The target is a transcriptional repressor from Propionibacteriaceae.

Target sequence: MSEVNDWVTRIRGAGLRATNPRLIVLEALAQRSHVSVEELVDIAKSYGKSVSLQSAYNVLTDLCHAGLVRSIELPHQPARYELDNGDNHHHAVCSSCAKIYDVSCAVGYTPCLTPAEDHGMQIKIADVFYRGVCVNCQECELDEVTS

Starting binder: DAEALLRNYDDTHSDAYYDYLFRHYRRKGISEDEFDYIYAYEMSLAGSADDFKRIFLRLLRRA

A model of the two together, with the target as the first chain:
Amino acid sequence: MSEVNDWVTRIRGAGLRATNPRLIVLEALAQRSHVSVEELVDIAKSYGKSVSLQSAYNVLTDLCHAGLVRSIELPHQPARYELDNGDNHHHAVCSSCAKIYDVSCAVGYTPCLTPAEDHGMQIKIADVFYRGVCVNCQECELDEVTS
Amino acid sequence: DAEALLRNYDDTHSDAYYDYLFRHYRRKGISEDEFDYIYAYEMSLAGSADDFKRIFLRLLRRA
């Protein structure tokens, strides 16, 4: 009851109406981060809610534009989504296994980096996307060398 | 009109369902702010398309 009221307040604060698919999507993302649209629909189903893939995709697009949700774009993979909690964190992705890790921003505010040239833009956000090799994949590389 | 909106339920048209109900509540003096909370609470009870239609018609009758 109060949780629904909290979502309504946030949705309205973003200039959107509190439609049922928007509530379903936000509730699902509250349960798990870094989820694809297909995973999100399955999560909603697990708590007794139905939302179509097309509606979930449309809602995610609107919520991303409104700043309530953040998308993580990966090459050759479905986009992944999470709530934007205003904590200005970033992401690291393993180039070998594609696992996504949350990385805290050292500064704690956005934009956390000032570019050398802004082209006259009012820069509002600095998203940092780290690419590297996770510990598990580094261990696999060591195993190949030592075997 | 309500029948036409519900005949082929399609959740990609969620704004249209919201708008239809809100127009009726607006005539009764309910602000959009108040309506958002009423609508969200009632629709939080819906799990299926059949639930949605039942709740939609209930809200329309109350308007």

All structures and effects described here come from computation, and none was measured by experiment.

## Mutant 1: E32K

E32K, in the binder's third helix, is predicted to be neutral. Glu32 forms a salt bridge with target Arg17, whereas Lys32 finds no lasting partner. Binder Asp15 gains a salt bridge to that arginine, which may make up for the loss. The starting design remains the running best.

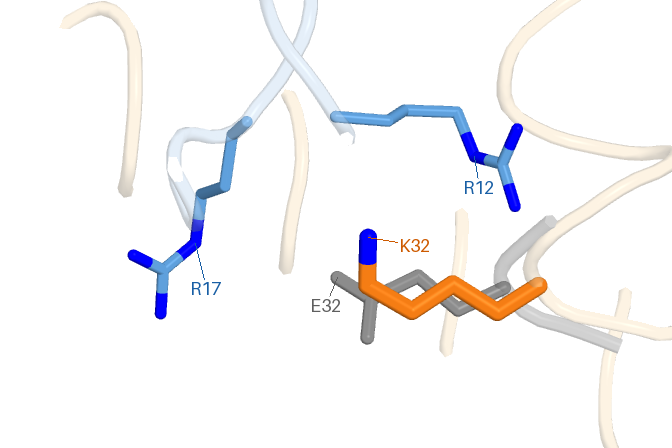
E32K near target Arg12 and Arg17, with the old side chain in gray, the new one in orange and target residues in blue. Throughout, dashed lines are the polar contacts of just the one model drawn; a bond that most other predictions lack is treated as absent in the text.

## Mutant 2: G47W

The loop swap G47W is predicted to weaken binding. The backbone of Gly47 hydrogen-bonds to that of target Ser50; Trp47 loses this bond and rests against target Tyr47 and Gly48. Glycine can adopt backbone angles that are awkward for other residues, and the loop may need that freedom. Gly47 stays.

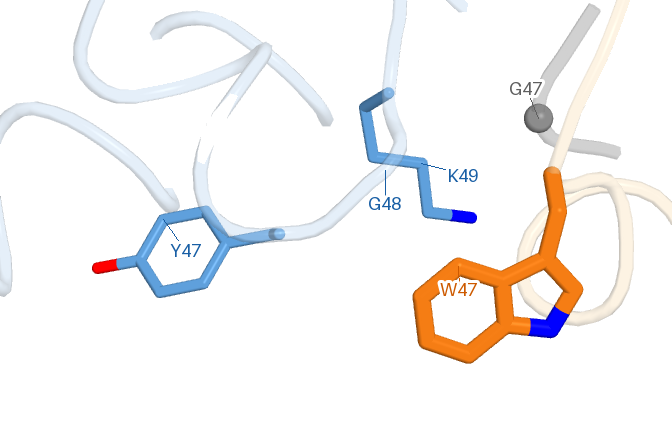
G47W beside target Tyr47, Gly48 and Lys49.

## Mutant 3: T12S

With T12S, in the loop before helix 2, the design is predicted to bind worse. Thr12 lies against target Gln54 and Ser55, while the serine mutant cannot be placed reliably on the target. Serine keeps the hydroxyl but lacks the methyl group, so threonine's branched shape probably matters. The swap is dropped.

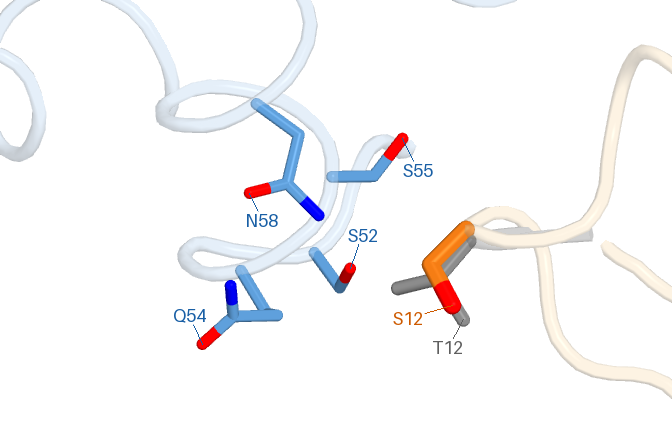
T12S with target Ser52, Gln54, Ser55 and Asn58.

## Mutant 4: S14A

S14A, in helix 2, is predicted to strengthen binding. Serine and alanine both touch target Thr19 and Pro21, so the contacts alone do not explain the gain. Alanine favors helices and has no hydroxyl to strip of water, which may suit a spot facing a nonpolar proline ring. This mutant becomes the running best.

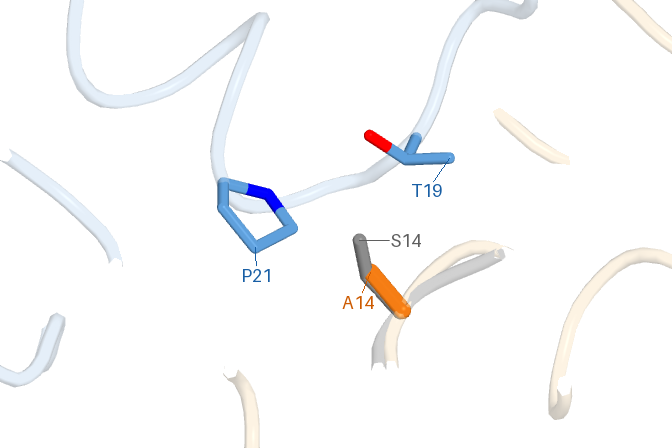
S14A next to target Thr19 and Pro21.

## Mutant 5: D36E, S44A and G47L

Together, D36E, S44A and G47L are predicted to be strongly deleterious. In the running best, Asp36 on helix 3 makes a salt bridge with target Arg12 and a hydrogen bond to the backbone of target Ala18. The backbones of binder Ser44 and Gly47 bond to target Lys49 and Ser50, respectively.

The mutant has no dependable bound structure. A longer acid or a stiffer loop could be responsible, but the effects cannot be separated, and none of the swaps is kept.

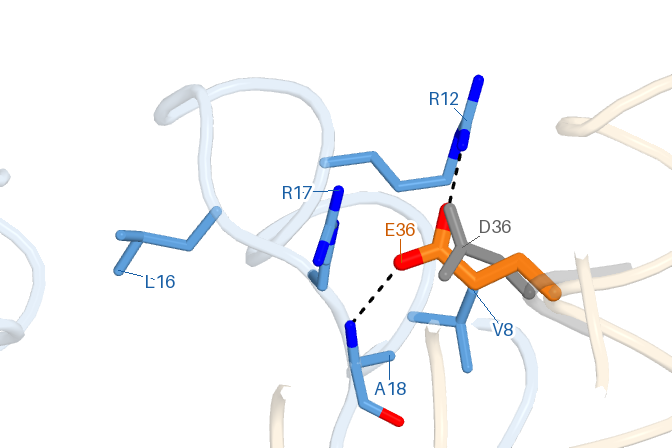
D36E among target Val8, Arg12, Leu16, Arg17 and Ala18.

## Mutant 6: E32L

The E32L mutant is predicted to bind better. Position 32 gives up its salt bridge with target Arg17 and leans on target Arg12, whose side chain has a hydrocarbon stretch that can suit leucine. Binder Asp15 and Asp19 now press against Arg17, while binder Asp36 lets go of target Ala18.

Lysine also broke the salt bridge, without a predicted benefit, so the new nonpolar contact is a likelier cause than removal of the acid. Leu32 joins Ala14 in the running best.

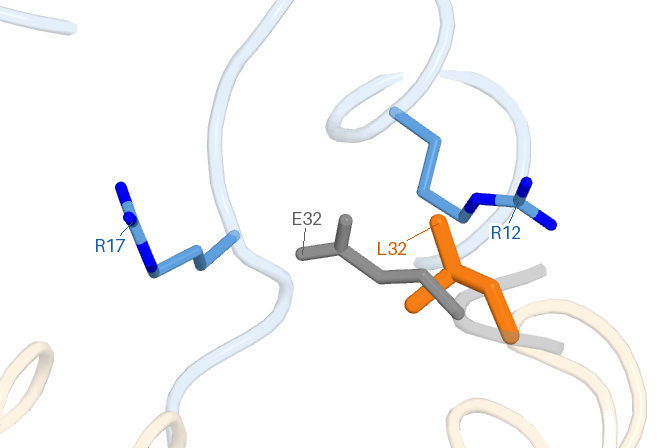
E32L with target Arg12 and Arg17.

## Mutant 7: D33W, Y41W and M43K

Combining D33W, Y41W and M43K in helix 3 is predicted to weaken binding greatly. Beforehand, Asp33 pairs with the charge of target Arg12, Tyr41 touches target Met1, and Met43 touches target Asn20. Afterward, the binder's position is uncertain. The lost salt bridge, the added bulk and a new positive charge facing an arginine-rich surface are all plausible causes. The running best is unchanged.

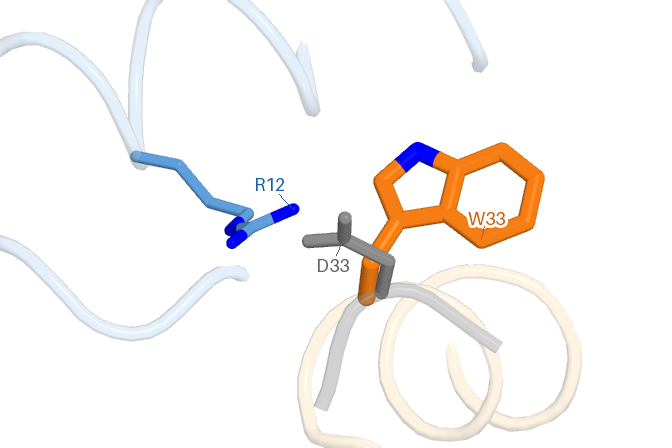
D33W near target Arg12, with the mutant overlaid on the earlier design's pose.

## Mutant 8: D11N

A large weakening of binding is predicted for the loop swap D11N. Asp11 hydrogen-bonds to both the side chain and the backbone of target Ser52, and its own backbone bonds to target Ser55. With Asn11, no trustworthy complex emerges.

Asparagine is nearly the same size, but it is uncharged and replaces an accepting oxygen with a donating amide group. The site therefore seems to need the carboxylate itself, and Asp11 is retained.

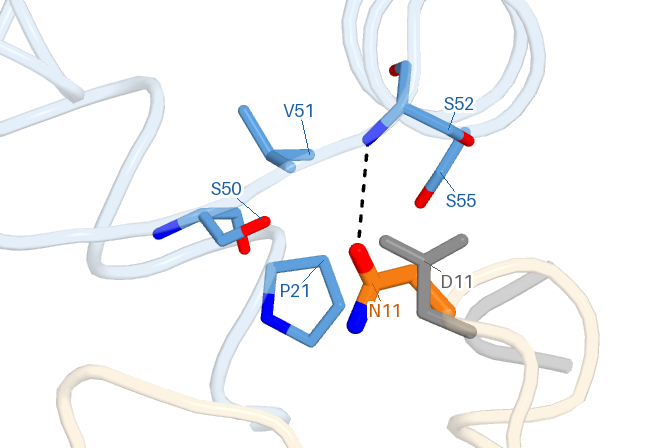
D11N with target Pro21, Ser50, Val51, Ser52 and Ser55.

## Mutant 9: S44F

S44F, near the end of helix 3, is predicted to be deleterious. Phe44 keeps serine's backbone hydrogen bond to target Lys49 and adds contact with target Val4 and Glu27. However, binder Ala46 loses its own backbone bond to Lys49. Making room for the ring may shift the neighboring loop, costing more than the new contacts return. Ser44 stays.

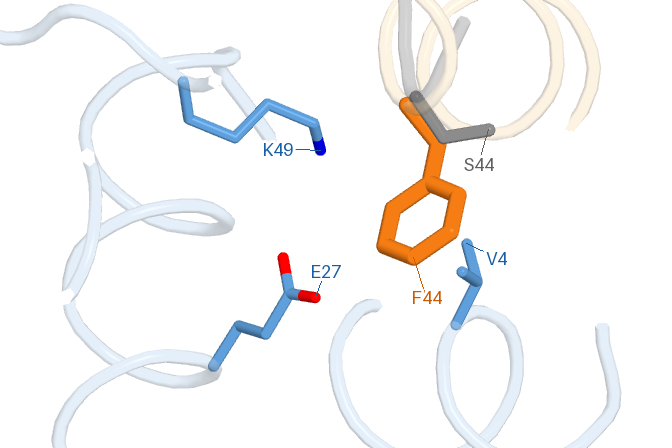
S44F beside target Val4, Glu27 and Lys49.

## Mutant 10: D36S

With D36S, the design is predicted to bind far worse. Asp36 sits against target Val8 and Arg12 and forms a salt bridge with the latter; the mutant's docking is too doubtful to read contacts from. With leucine at position 32, the swap removes one of the two acids pairing with Arg12, and binder Asp33 may not suffice alone. The running best keeps Asp36.

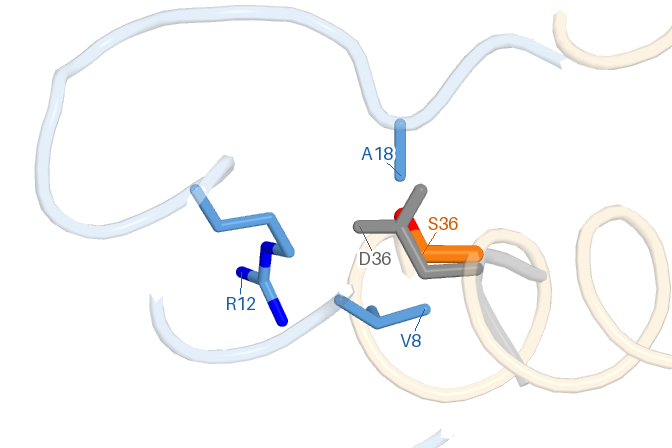
D36S superimposed on the earlier design's pose, with target Val8, Arg12 and Ala18.

## Mutant 11: D11S, D19A and Y41W

The combination of D11S, D19A and Y41W is predicted to be highly deleterious. It removes the carboxylate that holds target Ser52, deletes a helix 2 salt bridge to target Arg17, and enlarges the ring at target Met1. No convincing bound arrangement remains. Given the result for D11N, losing Asp11 could be enough, though the other swaps may contribute. All three are discarded.

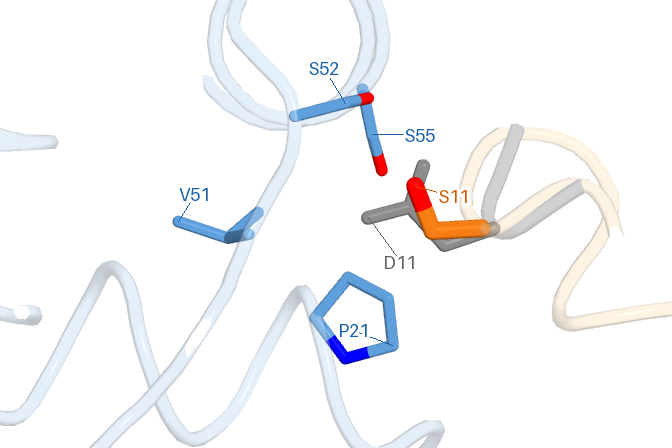
D11S overlaid on the earlier design's pose, with target Pro21, Val51, Ser52 and Ser55.

## Mutant 12: A40L

A40L, in helix 3, is predicted to leave binding about the same. Ala40 only grazes target Val4, Val8 and Leu23. Leu40 makes firmer contact with Val4, and binder Tyr39 reaches target Thr19, but binder Asp36 and Tyr37 no longer fit closely against target Arg12 and Asn5, respectively. The gains and losses appear to cancel, and Ala40 stays.

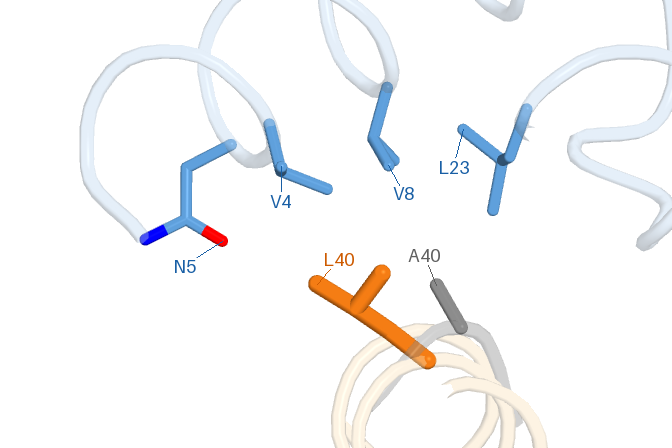
A40L among target Val4, Asn5, Val8 and Leu23.

## Mutant 13: Y18R

Y18R, in helix 2, is predicted to weaken binding sharply. Tyr18 lies across target Arg17, Ala18 and Thr19, whereas the arginine mutant has no reliable placement. The swap removes a broad, flat ring and puts a positive charge close to Arg17, so lost packing and repulsion may both play a part. Tyr18 is kept.

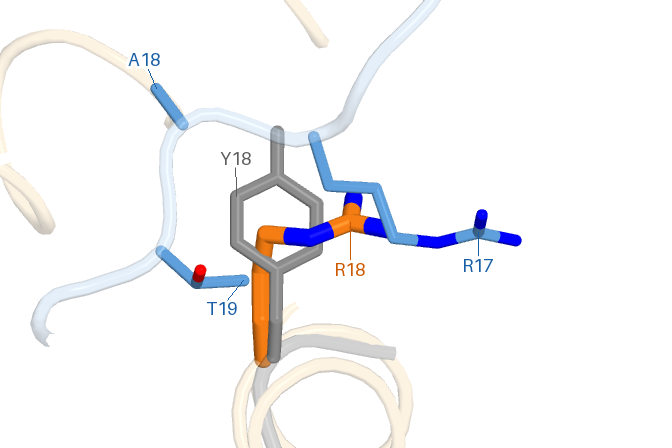
Y18R laid over the earlier design's pose, with target Arg17, Ala18 and Thr19.

## Mutant 14: D15W

The D15W mutant is predicted to bind much worse. Asp15, a helical turn from binder Tyr18, forms salt bridges with target Arg17 and Arg22. With tryptophan there, the modelled complex becomes uncertain. A bulky, neutral ring cannot replace those charge pairs and may also crowd the site. The swap is not carried forward.

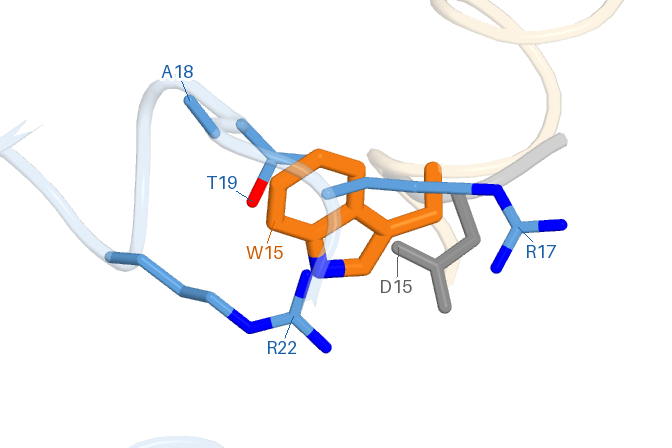
D15W superimposed on the earlier design's pose, with target Arg17, Ala18, Thr19 and Arg22.

## Mutant 15: H13K, L32E and D36S

H13K, L32E and D36S are together predicted to be beneficial. Loop position 13 has no persistent target contact as either histidine or lysine. Glu32 keeps leucine's contact with target Arg12 and adds a salt bridge to it, although in the starting design it paired with target Arg17. Ser36 still touches Arg12 but loses aspartate's salt bridge and its contact with target Val8.

D36S alone was predicted to be very damaging, so its effect depends on the surrounding sequence. Glu32 plausibly takes over the role of Asp36, joining binder Asp33 at Arg12. A contribution from Lys13 cannot be excluded, and no single swap earns the credit. All three enter the running best.

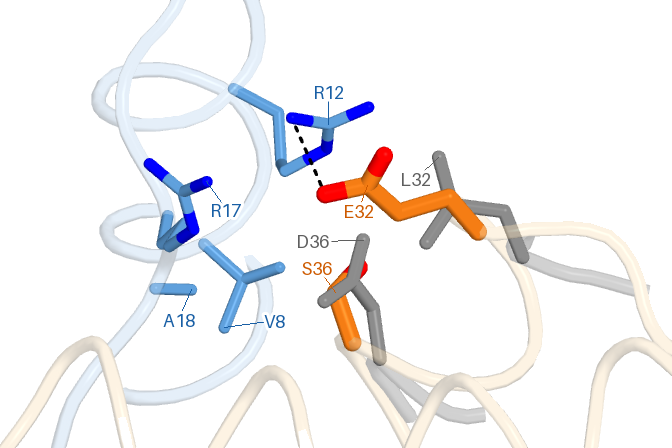
D36S and L32E with target Val8, Arg12, Arg17 and Ala18.

## Mutant 16: R62L

R62L, in helix 4, is predicted to be neutral. Neither Arg62 nor Leu62 holds a contact with the target, which fits that outcome. A hydrogen bond appears between binder Ser36 and target Arg12, with no evident link to this distant swap. The running best keeps Arg62.

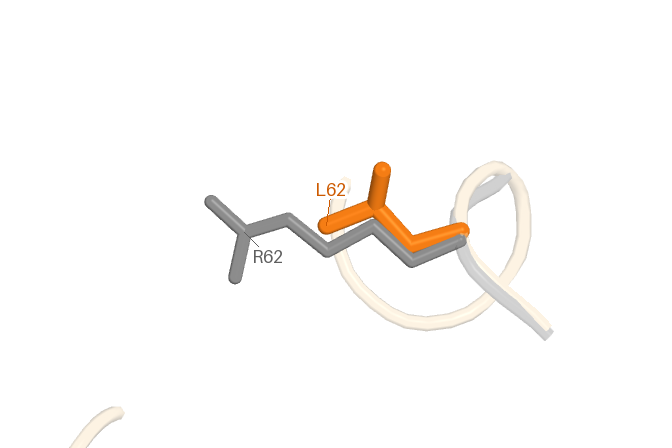
R62L, with no target residue near enough to draw.

## What the target wants

The best design overall is mutant 15, which differs from the start by H13K, S14A and D36S. It is predicted to bind far better than the starting binder, and its interface is modelled with confidence.

Final binder: DAEALLRNYDDTKADAYYDYLFRHYRRKGISEDEFSYIYAYEMSLAGSADDFKRIFLRLLRRA

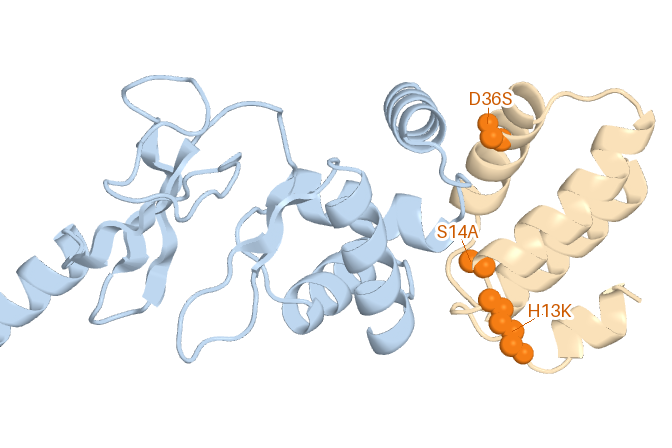
The final complex, with the target in pale blue, the binder in pale orange and the side chains that differ from the start as orange spheres.

The predictions favor acidic side chains facing the target's arginines: binder Asp15 at Arg22, Asp19 at Arg17, and Glu32 and Asp33 at Arg12. Target Arg12 seems to want a second acid alongside Asp33, supplied from either position 32 or 36. In the binder's first loop, the predictions prefer aspartate at 11, hydrogen-bonding to target Ser52, and threonine at 12, against target Gln54 and Ser55.

Around these polar anchors, they favor a small nonpolar residue at binder position 14 and the tyrosine ring at 18. Binder Tyr37, Tyr41 and Met43 extend the interface, though their individual preferences are untested. The backbones of binder Ser44 and Ala46 hold target Lys49.

The predictions argue against neutralizing Asp11, putting a positive charge at 18, or placing large aromatic rings at 15, 44 or 47. They also discourage taking an acid away from target Arg12 unless another position supplies a replacement.